# A nanobody against an Asp23/Gls24 family protein

The target is an Asp23/Gls24 family envelope stress response protein from Beutenbergia cavernae, possibly a single domain of it: MPSPASRGRLVVTERALGKVVRHVLRDAPGVATSHAPRVACDIAGDRARIDVDVAIEWPRPAVEVCQAVVDALRSRLPREAGLQPDHIELTVVDVVAPAATATRRVE

The starting binder is a 120-residue nanobody: QVQLQESGGGSVQAGGSLRLSCVASGSISSINVVDWYRQAPGKQRELVAGITRDGETKYGDFVKGRFTISRDNAKNTVYLQMDSLKPEDTAVYYCAAILLGDDGYTYFYWGHGTQVTVSS

Predicted structure:
């Protein structure tokens, strides 16, 4: 079952890592979805360094939300990208009011 | 080791003021975000105030301008100035923080709590 594209996927792999990280952030309760997160990923072999900027929805506890994000990354990255996230730096850059209803949010 | 410690609680009469401190100690490079919470007996914990790395602040609706959160990065300290205190402000106040350690890792800590008692 060798892949026909034996040229490696280093650029694609970092893009895939970024997509997984953004997916985790989008699904995390308390991470503001109205704020596009800044995600920077660097891969060396099977290890990943991840630097993430997020906004947190008031009045969610930022510490709990961010711990859940870090836990999700540590669970999903080995499974979905084959990478060990040995460094995760997570920065809360804003605390925002949640949208009043989903039907009133700008996409 | 890295630790958060609250201080500044105590007893005060209604209308009085207190300043709470949340001090991060140990091998710490910086404080990212701090939230202040409170919990009174038999009540759910509620978010009082938060401050980001860049100094943006948010307050619970019940604060109504009476409290001010601020930070002193040189001391790794966040303050909650509480003015015009009311008996319903009686609670244990906790800080929780996201910290950047000297090792470059992100740490998540809850403080141990400090009691605030406001008598009528």
């Amino acid at each position: 079952m060798p892949s026909p594209a034996s040229r490696g996927r280093l650029v694609v792999t970092e893009r895939a890592l970024g997509k997984v990280v953004r997916h985790v952030l989008r699904d995390a309760p308390g991470v503001a979805t109205s704020h596009a997160p800044r995600v920077a990923c660097d891969i060396a072999g099977d290890r990943a360094r991840i630097d993430v900027d997020v906004a947190i929805e008031w009045p969610r506890p930022a510490v709990e939300v961010c711990q859940a994000v870090v836990d999700a990354l540590r669970s999903r990255l080995p499974r979905e990208a084959g990478l060990q996230p040995d460094h995760i730096e997570l920065t809360v850059v804003d605390v925002v009011a949640p949208a009043a209803t989903a039907t009133r949010r700008v996409e | 080791q890295v630790q958060l410690q609250e201080s500044g609680g105590g007893s005060v009469q209604a209308g009085g003021s207190l300043r709470l401190s949340c001090v991060a100690s140990g091998s710490i490079s910086s404080i990212n975000v701090v939230d202040w919470y409170r919990q009174a007996p038999g009540k759910q914990r509620e978010l009082v105030a938060g401050i980001t790395r860049d100094g943006e602040t948010k307050y619970g609706d019940f604060v109504k301008g009476r409290f001010t959160i601020s930070r002193d990065n040189a001391k790794n300290t966040v303050y909650l100035q509480m003015d015009s205190l009311k008996p319903e402000d009686t609670a244990v106040y906790y800080c929780a923080a996201i910290l950047l350690g000297d090792d470059g890792y992100t740490y998540f800590y809850w403080g141990h709590g400090t009691q605030v008692t406001v008598s009528s």

Residues are numbered sequentially along each chain, not by an antibody scheme. All structures and effects on binding described here are a prediction model's estimates, and none has been measured.

The site spans a target loop (W58 to P61), the helix that follows (A62 to V70) and a strand (E89 to V95). The nanobody's CDR2 lies near the loop and the end of the strand, while CDR1 and CDR3 touch both strand and helix. From the framework, R45 forms a salt bridge with target E64. Each variant is built on the running best and compared with it.

## CDR1 and CDR2 at the end of the strand

N32→I + T52→N + E56→S, in CDR1 and CDR2, is predicted to be beneficial. The pose shifts, and I32 gives up the asparagine's hydrogen bonds to the backbone of target L90 and V92. Position 52 leaves target D94 to lie against W58 and V95, hydrogen bonding to the V95 backbone. S56 rests on target W58, whereas the glutamate sat close to the like-charged D94. Relief of that repulsion may help, but the three substitutions cannot be credited separately. This becomes the running best.

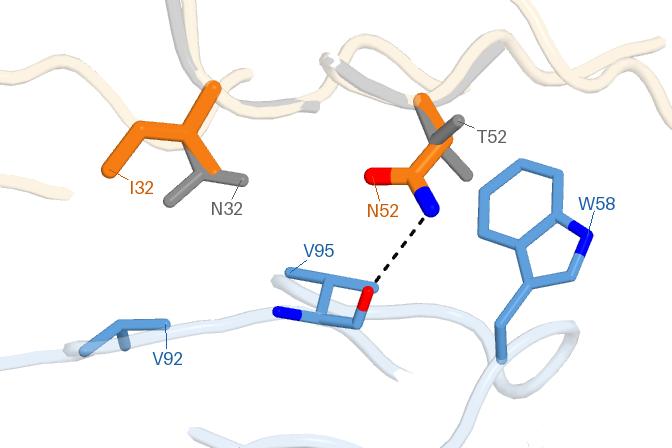
T52→N and N32→I near target W58, V92 and V95, with the old binder laid onto the new pose, old side chains in gray, new ones in orange and target residues in blue. Dashes in these pictures mark polar contacts in a single prediction; only those that persist from model to model count as bonds in the text.

I51→Y + N52→Y + A97→W, in CDR2 and CDR3, is expected to reduce affinity sharply. No reliable pose emerges. Binder I51 and A97 only grazed the target, and N52 lay against target W58 and V95. Three large rings may crowd the interface or the nanobody itself.

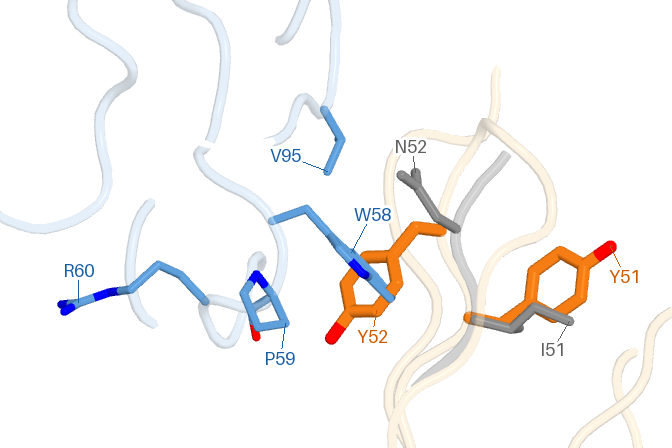
N52→Y and I51→Y laid onto the earlier pose, near target W58, P59, R60 and V95.

## CDR3 beside the helix and strand

For Y107→H, the predicted effect is strongly negative, and the model cannot place the binder with confidence. The tyrosine has no steady target contact, so the contacts offer no explanation.

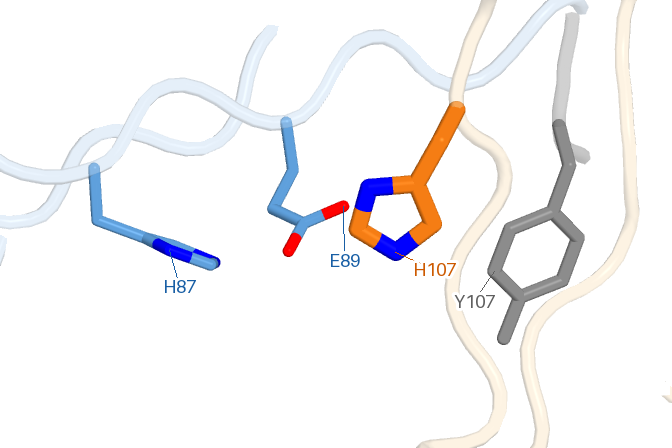
Y107→H near target H87 and E89.

I98→Y is predicted to be highly deleterious, leaving the pose uncertain. The isoleucine sits against target A62 and V92, between helix and strand, where a rigid ring with a polar tip probably fits poorly.

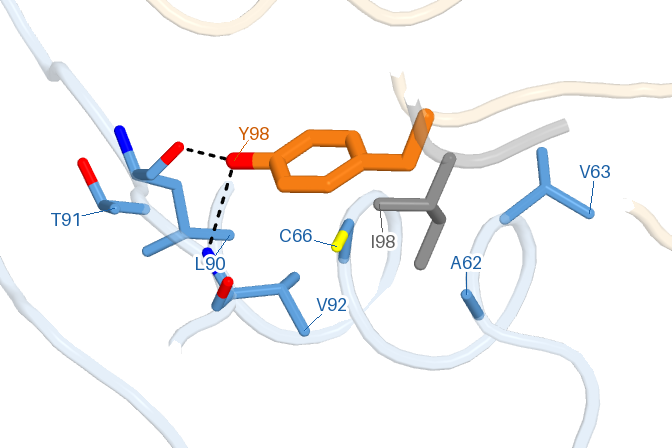
I98→Y among target A62, V63, C66, L90, T91 and V92.

With I32→P + S56→G + I98→F, predicted binding is greatly reduced and no dependable pose is found. A ring again replaces binder I98, but proline may also constrain CDR1, and glycine removes the side chain that touched target W58. Any of these could be responsible.

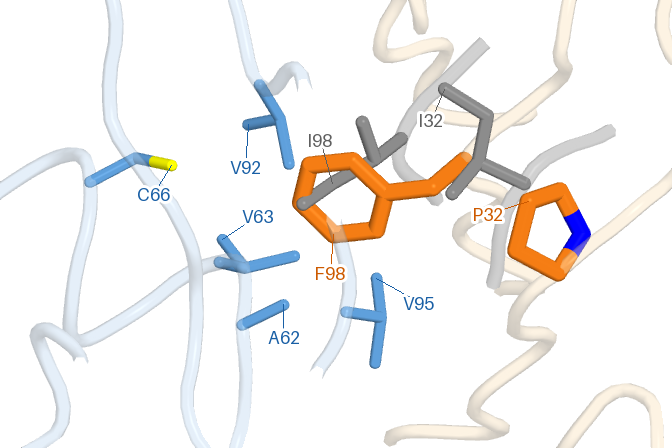
I98→F and I32→P near target A62, V63, C66, V92 and V95.

## CDR2 around target W58

S56→N is expected to reduce affinity considerably. The asparagine only brushes target W58, on which the serine rested. Binder N52 also loses its hold on target V95, although V33 gains contact with target A62. A larger side chain may unsettle CDR2, but these modest changes hardly account for the size of the effect.

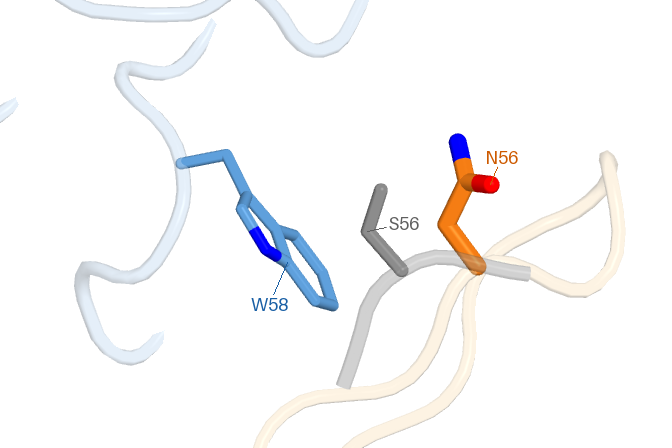
S56→N beside target W58.

The predicted effect of K58→H is strongly negative, with no trustworthy pose. The lysine lies along target W58 and P59 and hydrogen bonds to the backbone of P59 and R60. Histidine is shorter and stiffer, and probably cannot do both jobs.

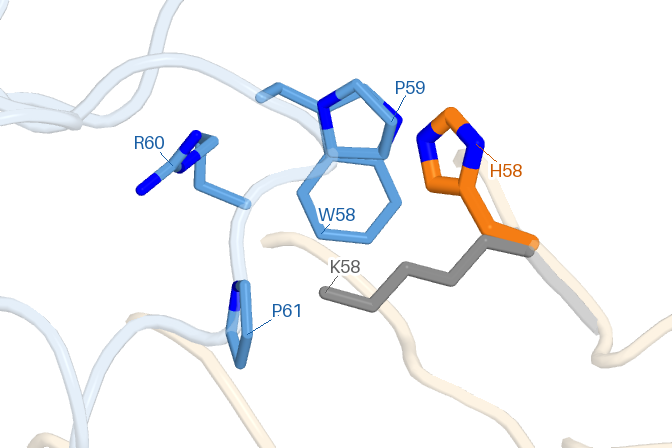
K58→H laid onto the earlier pose, beside target W58 to P61.

S56→R is predicted to be very deleterious, and the binder has no settled placement. Together with the asparagine result, this suggests that the spot beside target W58 suits a small side chain.

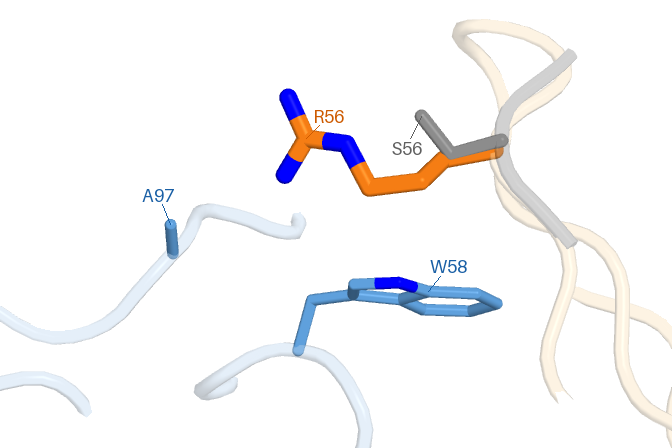
S56→R laid onto the earlier pose, near target W58 and A97.

N52→I + K58→L + T106→S is expected to reduce affinity. In a shifted pose, I52 and L58 still touch target W58, but their nonpolar side chains cannot replace the hydrogen bonds to the backbone of V95, P59 and R60. In CDR3, S106 only skims the strand, where threonine bonded to target V92. Losing these polar links is a plausible cause, though no single substitution is isolated.

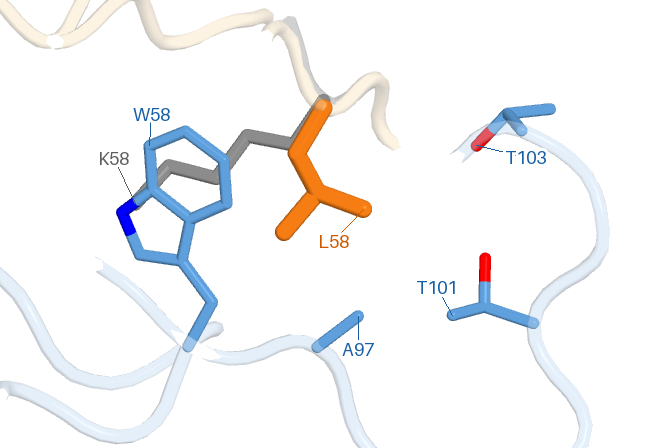
K58→L near target W58, A97, T101 and T103, with the old binder laid onto the new pose.

## The CDR3 face of the interface

With I51→V + A96→L + T106→L, predicted binding is much reduced, and the pose is unresolved. Binder A96 sat against target V63, and T106 against T91 and V92. Leucine may be too bulky at either place, and the trimming of I51 could also contribute.

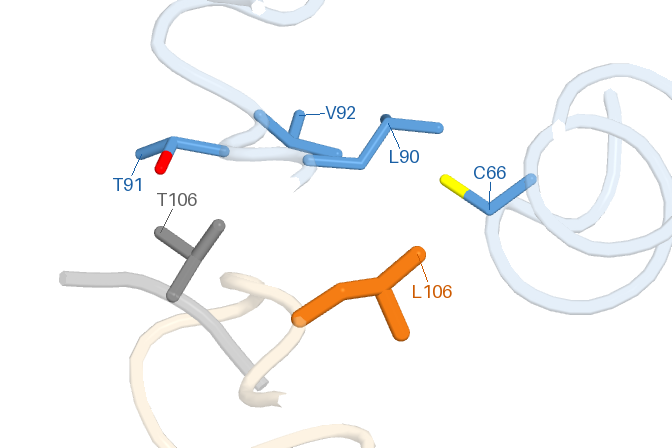
T106→L near target C66, L90, T91 and V92.

F108→A is predicted to be neutral. The phenylalanine covers target V63, C66, Q67 and V70, while alanine reaches only V63. A broad contact can therefore contribute less than its appearance suggests. The running best keeps F108.

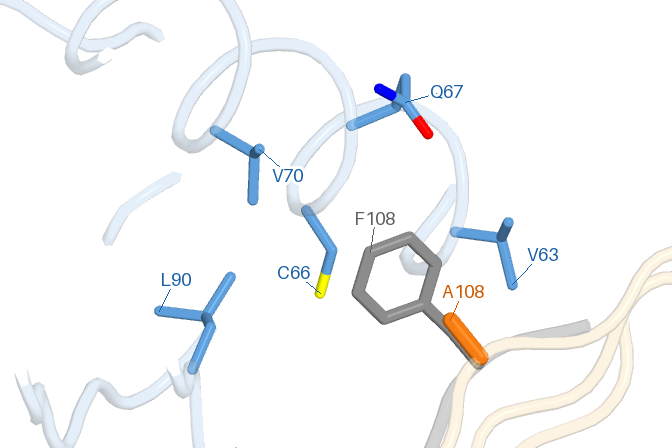
F108→A facing target V63, C66, Q67, V70 and L90.

Y105→K is expected to enhance affinity. The tyrosine simply leaned on target E89, whereas lysine forms a salt bridge with it. Pairing that acid with a positive charge is the likely benefit, and K105 joins the running best.

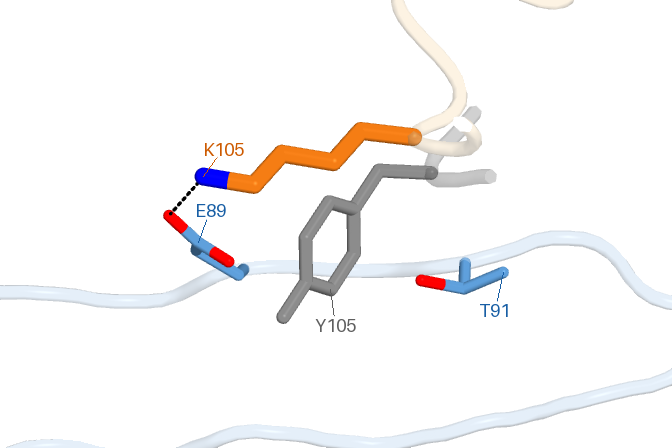
Y105→K beside target E89 and T91.

For I98→M, the predicted effect is strongly negative. Methionine touches target C66 and L90 instead of A62 and V92, and the pose shifts. Despite some new contacts elsewhere, binder Y37 loses target E64, and N52 loses W58 and its bond to V95. Since tyrosine also fares badly, this position seems to need isoleucine's compact, branched shape as well as nonpolar character.

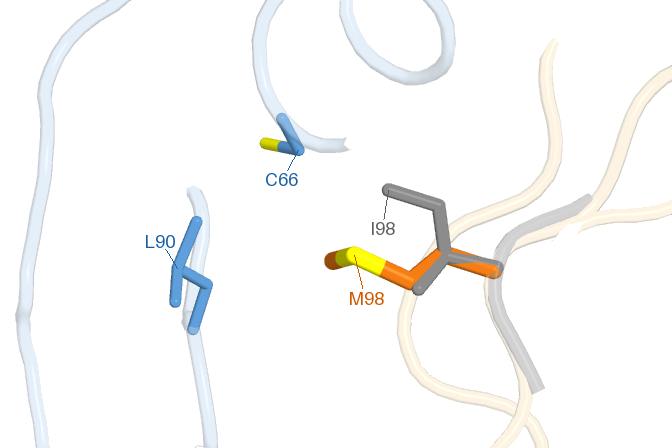
I98→M near target C66 and L90, with the old binder laid onto the new pose.

T106→A is predicted to be highly beneficial. Threonine lay on target T91 and hydrogen bonded to the V92 backbone. Alanine lies on V92 itself and bonds to it backbone to backbone. Binder D35 and Y37 gain hydrogen bonds to the backbone of target V63 and E64, and V33 reaches W58, while N52 lets go of V95 and S56 comes off W58. Removing the branched side chain may let CDR3 settle more closely on the strand. This variant is the new running best.

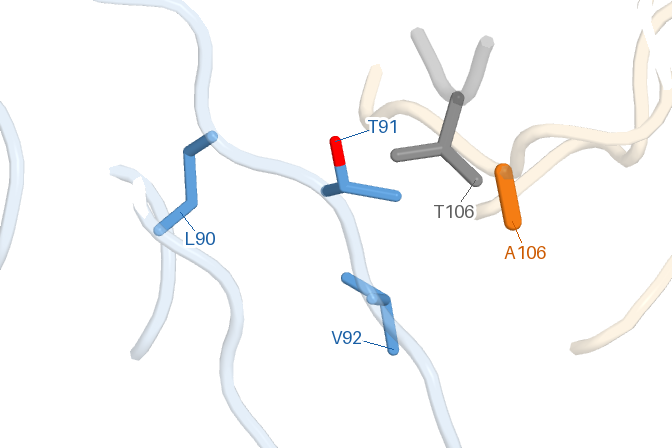
T106→A against target L90, T91 and V92.

## The CDRs around target W58 and V92

With T57→I in CDR2, predicted binding is essentially unchanged. Either side chain only grazes target W58, which may explain the tolerance. Added contacts from binder V33 to target A62 and from S56 to W58 bring no clear gain, and T57 stays.

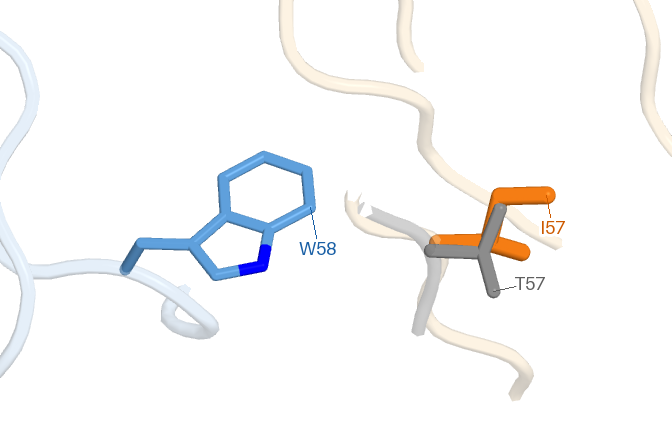
T57→I near target W58.

V33→L + D35→M + I98→S is expected to reduce affinity severely, and no convincing pose is produced. Methionine cannot reproduce the aspartate's hydrogen bonds to the backbone of target A62 and V63. Serine offers target V92 little nonpolar surface, and leucine adds bulk where valine met W58 and V95. Their separate effects are unknown.

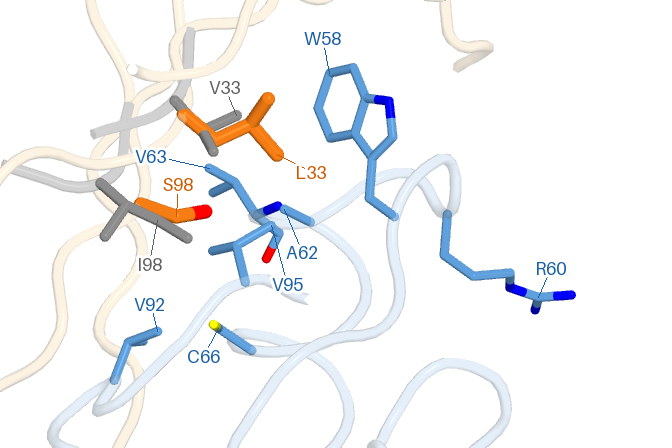
V33→L and I98→S laid onto the earlier pose, near target W58, A62, V63, V92 and V95.

A106→S is predicted to be neutral. Serine keeps both the contact and the main-chain hydrogen bond with target V92, consistent with a preference for small, unbranched residues. It also suggests that serine was not the main liability in the earlier triple variant, though the background differs. Alanine is retained.

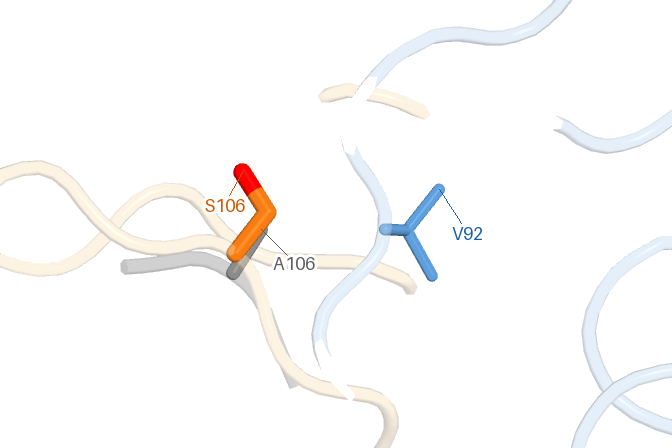
A106→S against target V92.

N52→S leaves predicted binding about the same. Serine touches target W58 just as asparagine does, and the bond to V95 is already absent from the running best. Binder S56 regains contact with W58, while K58 loses its bond to the target P59 backbone. N52 is kept.

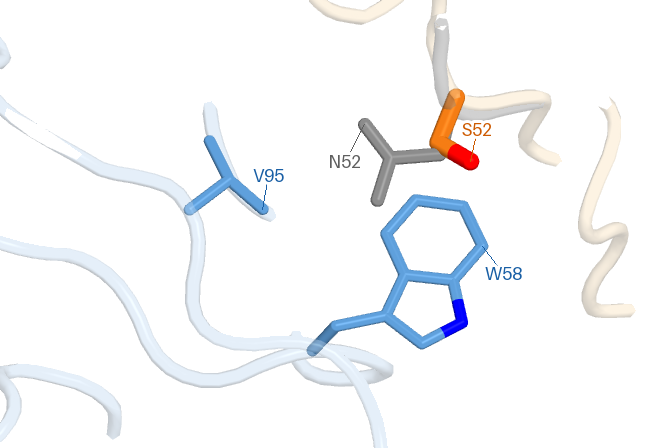
N52→S near target W58 and V95.

## The complete interface

The best design overall carries N32→I + T52→N + E56→S + Y105→K + T106→A. Its modelled interface is confident, and its predicted binding is greatly improved over the start.

Its sequence is: QVQLQESGGGSVQAGGSLRLSCVASGSISSIIVVDWYRQAPGKQRELVAGINRDGSTKYGDFVKGRFTISRDNAKNTVYLQMDSLKPEDTAVYYCAAILLGDDGKAYFYWGHGTQVTVSS

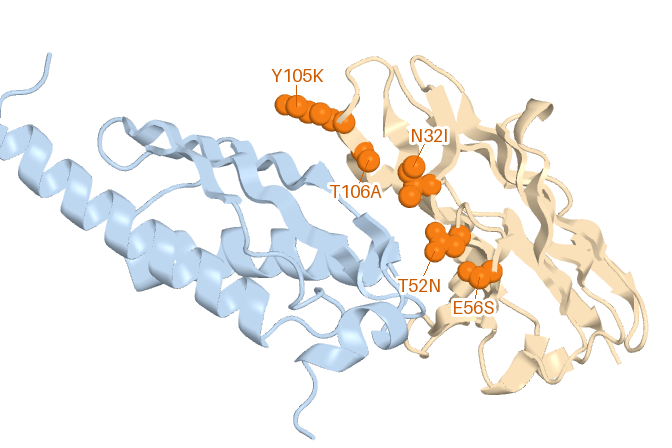
The whole final complex, with the target in pale blue, the binder in pale orange and side chains that differ from the start as orange spheres.

Along the target strand, the predictions favor a small, unbranched residue at binder position 106, alanine or serine, with its backbone bonded to target V92. They also favor lysine at 105 opposite target E89, and isoleucine at 98 against V92. Binder R53 pairs with target D94 in the final model, though it was never varied.

At the target's W58 loop, they favor lysine at binder position 58 to reach the P59 and R60 backbone, and serine at 56. Asparagine or serine serves at 52. On the helix, binder D35 and Y37 bond to the target backbone and R45 pairs with target E64, although none was tested alone. The ring of binder F108 appears dispensable.

The predictions argue against tyrosine or methionine at binder position 98, asparagine or arginine at 56, and histidine at 58 or 107. Overall, they favor matched charges and side chains that leave the target's backbone within reach, rather than added bulk.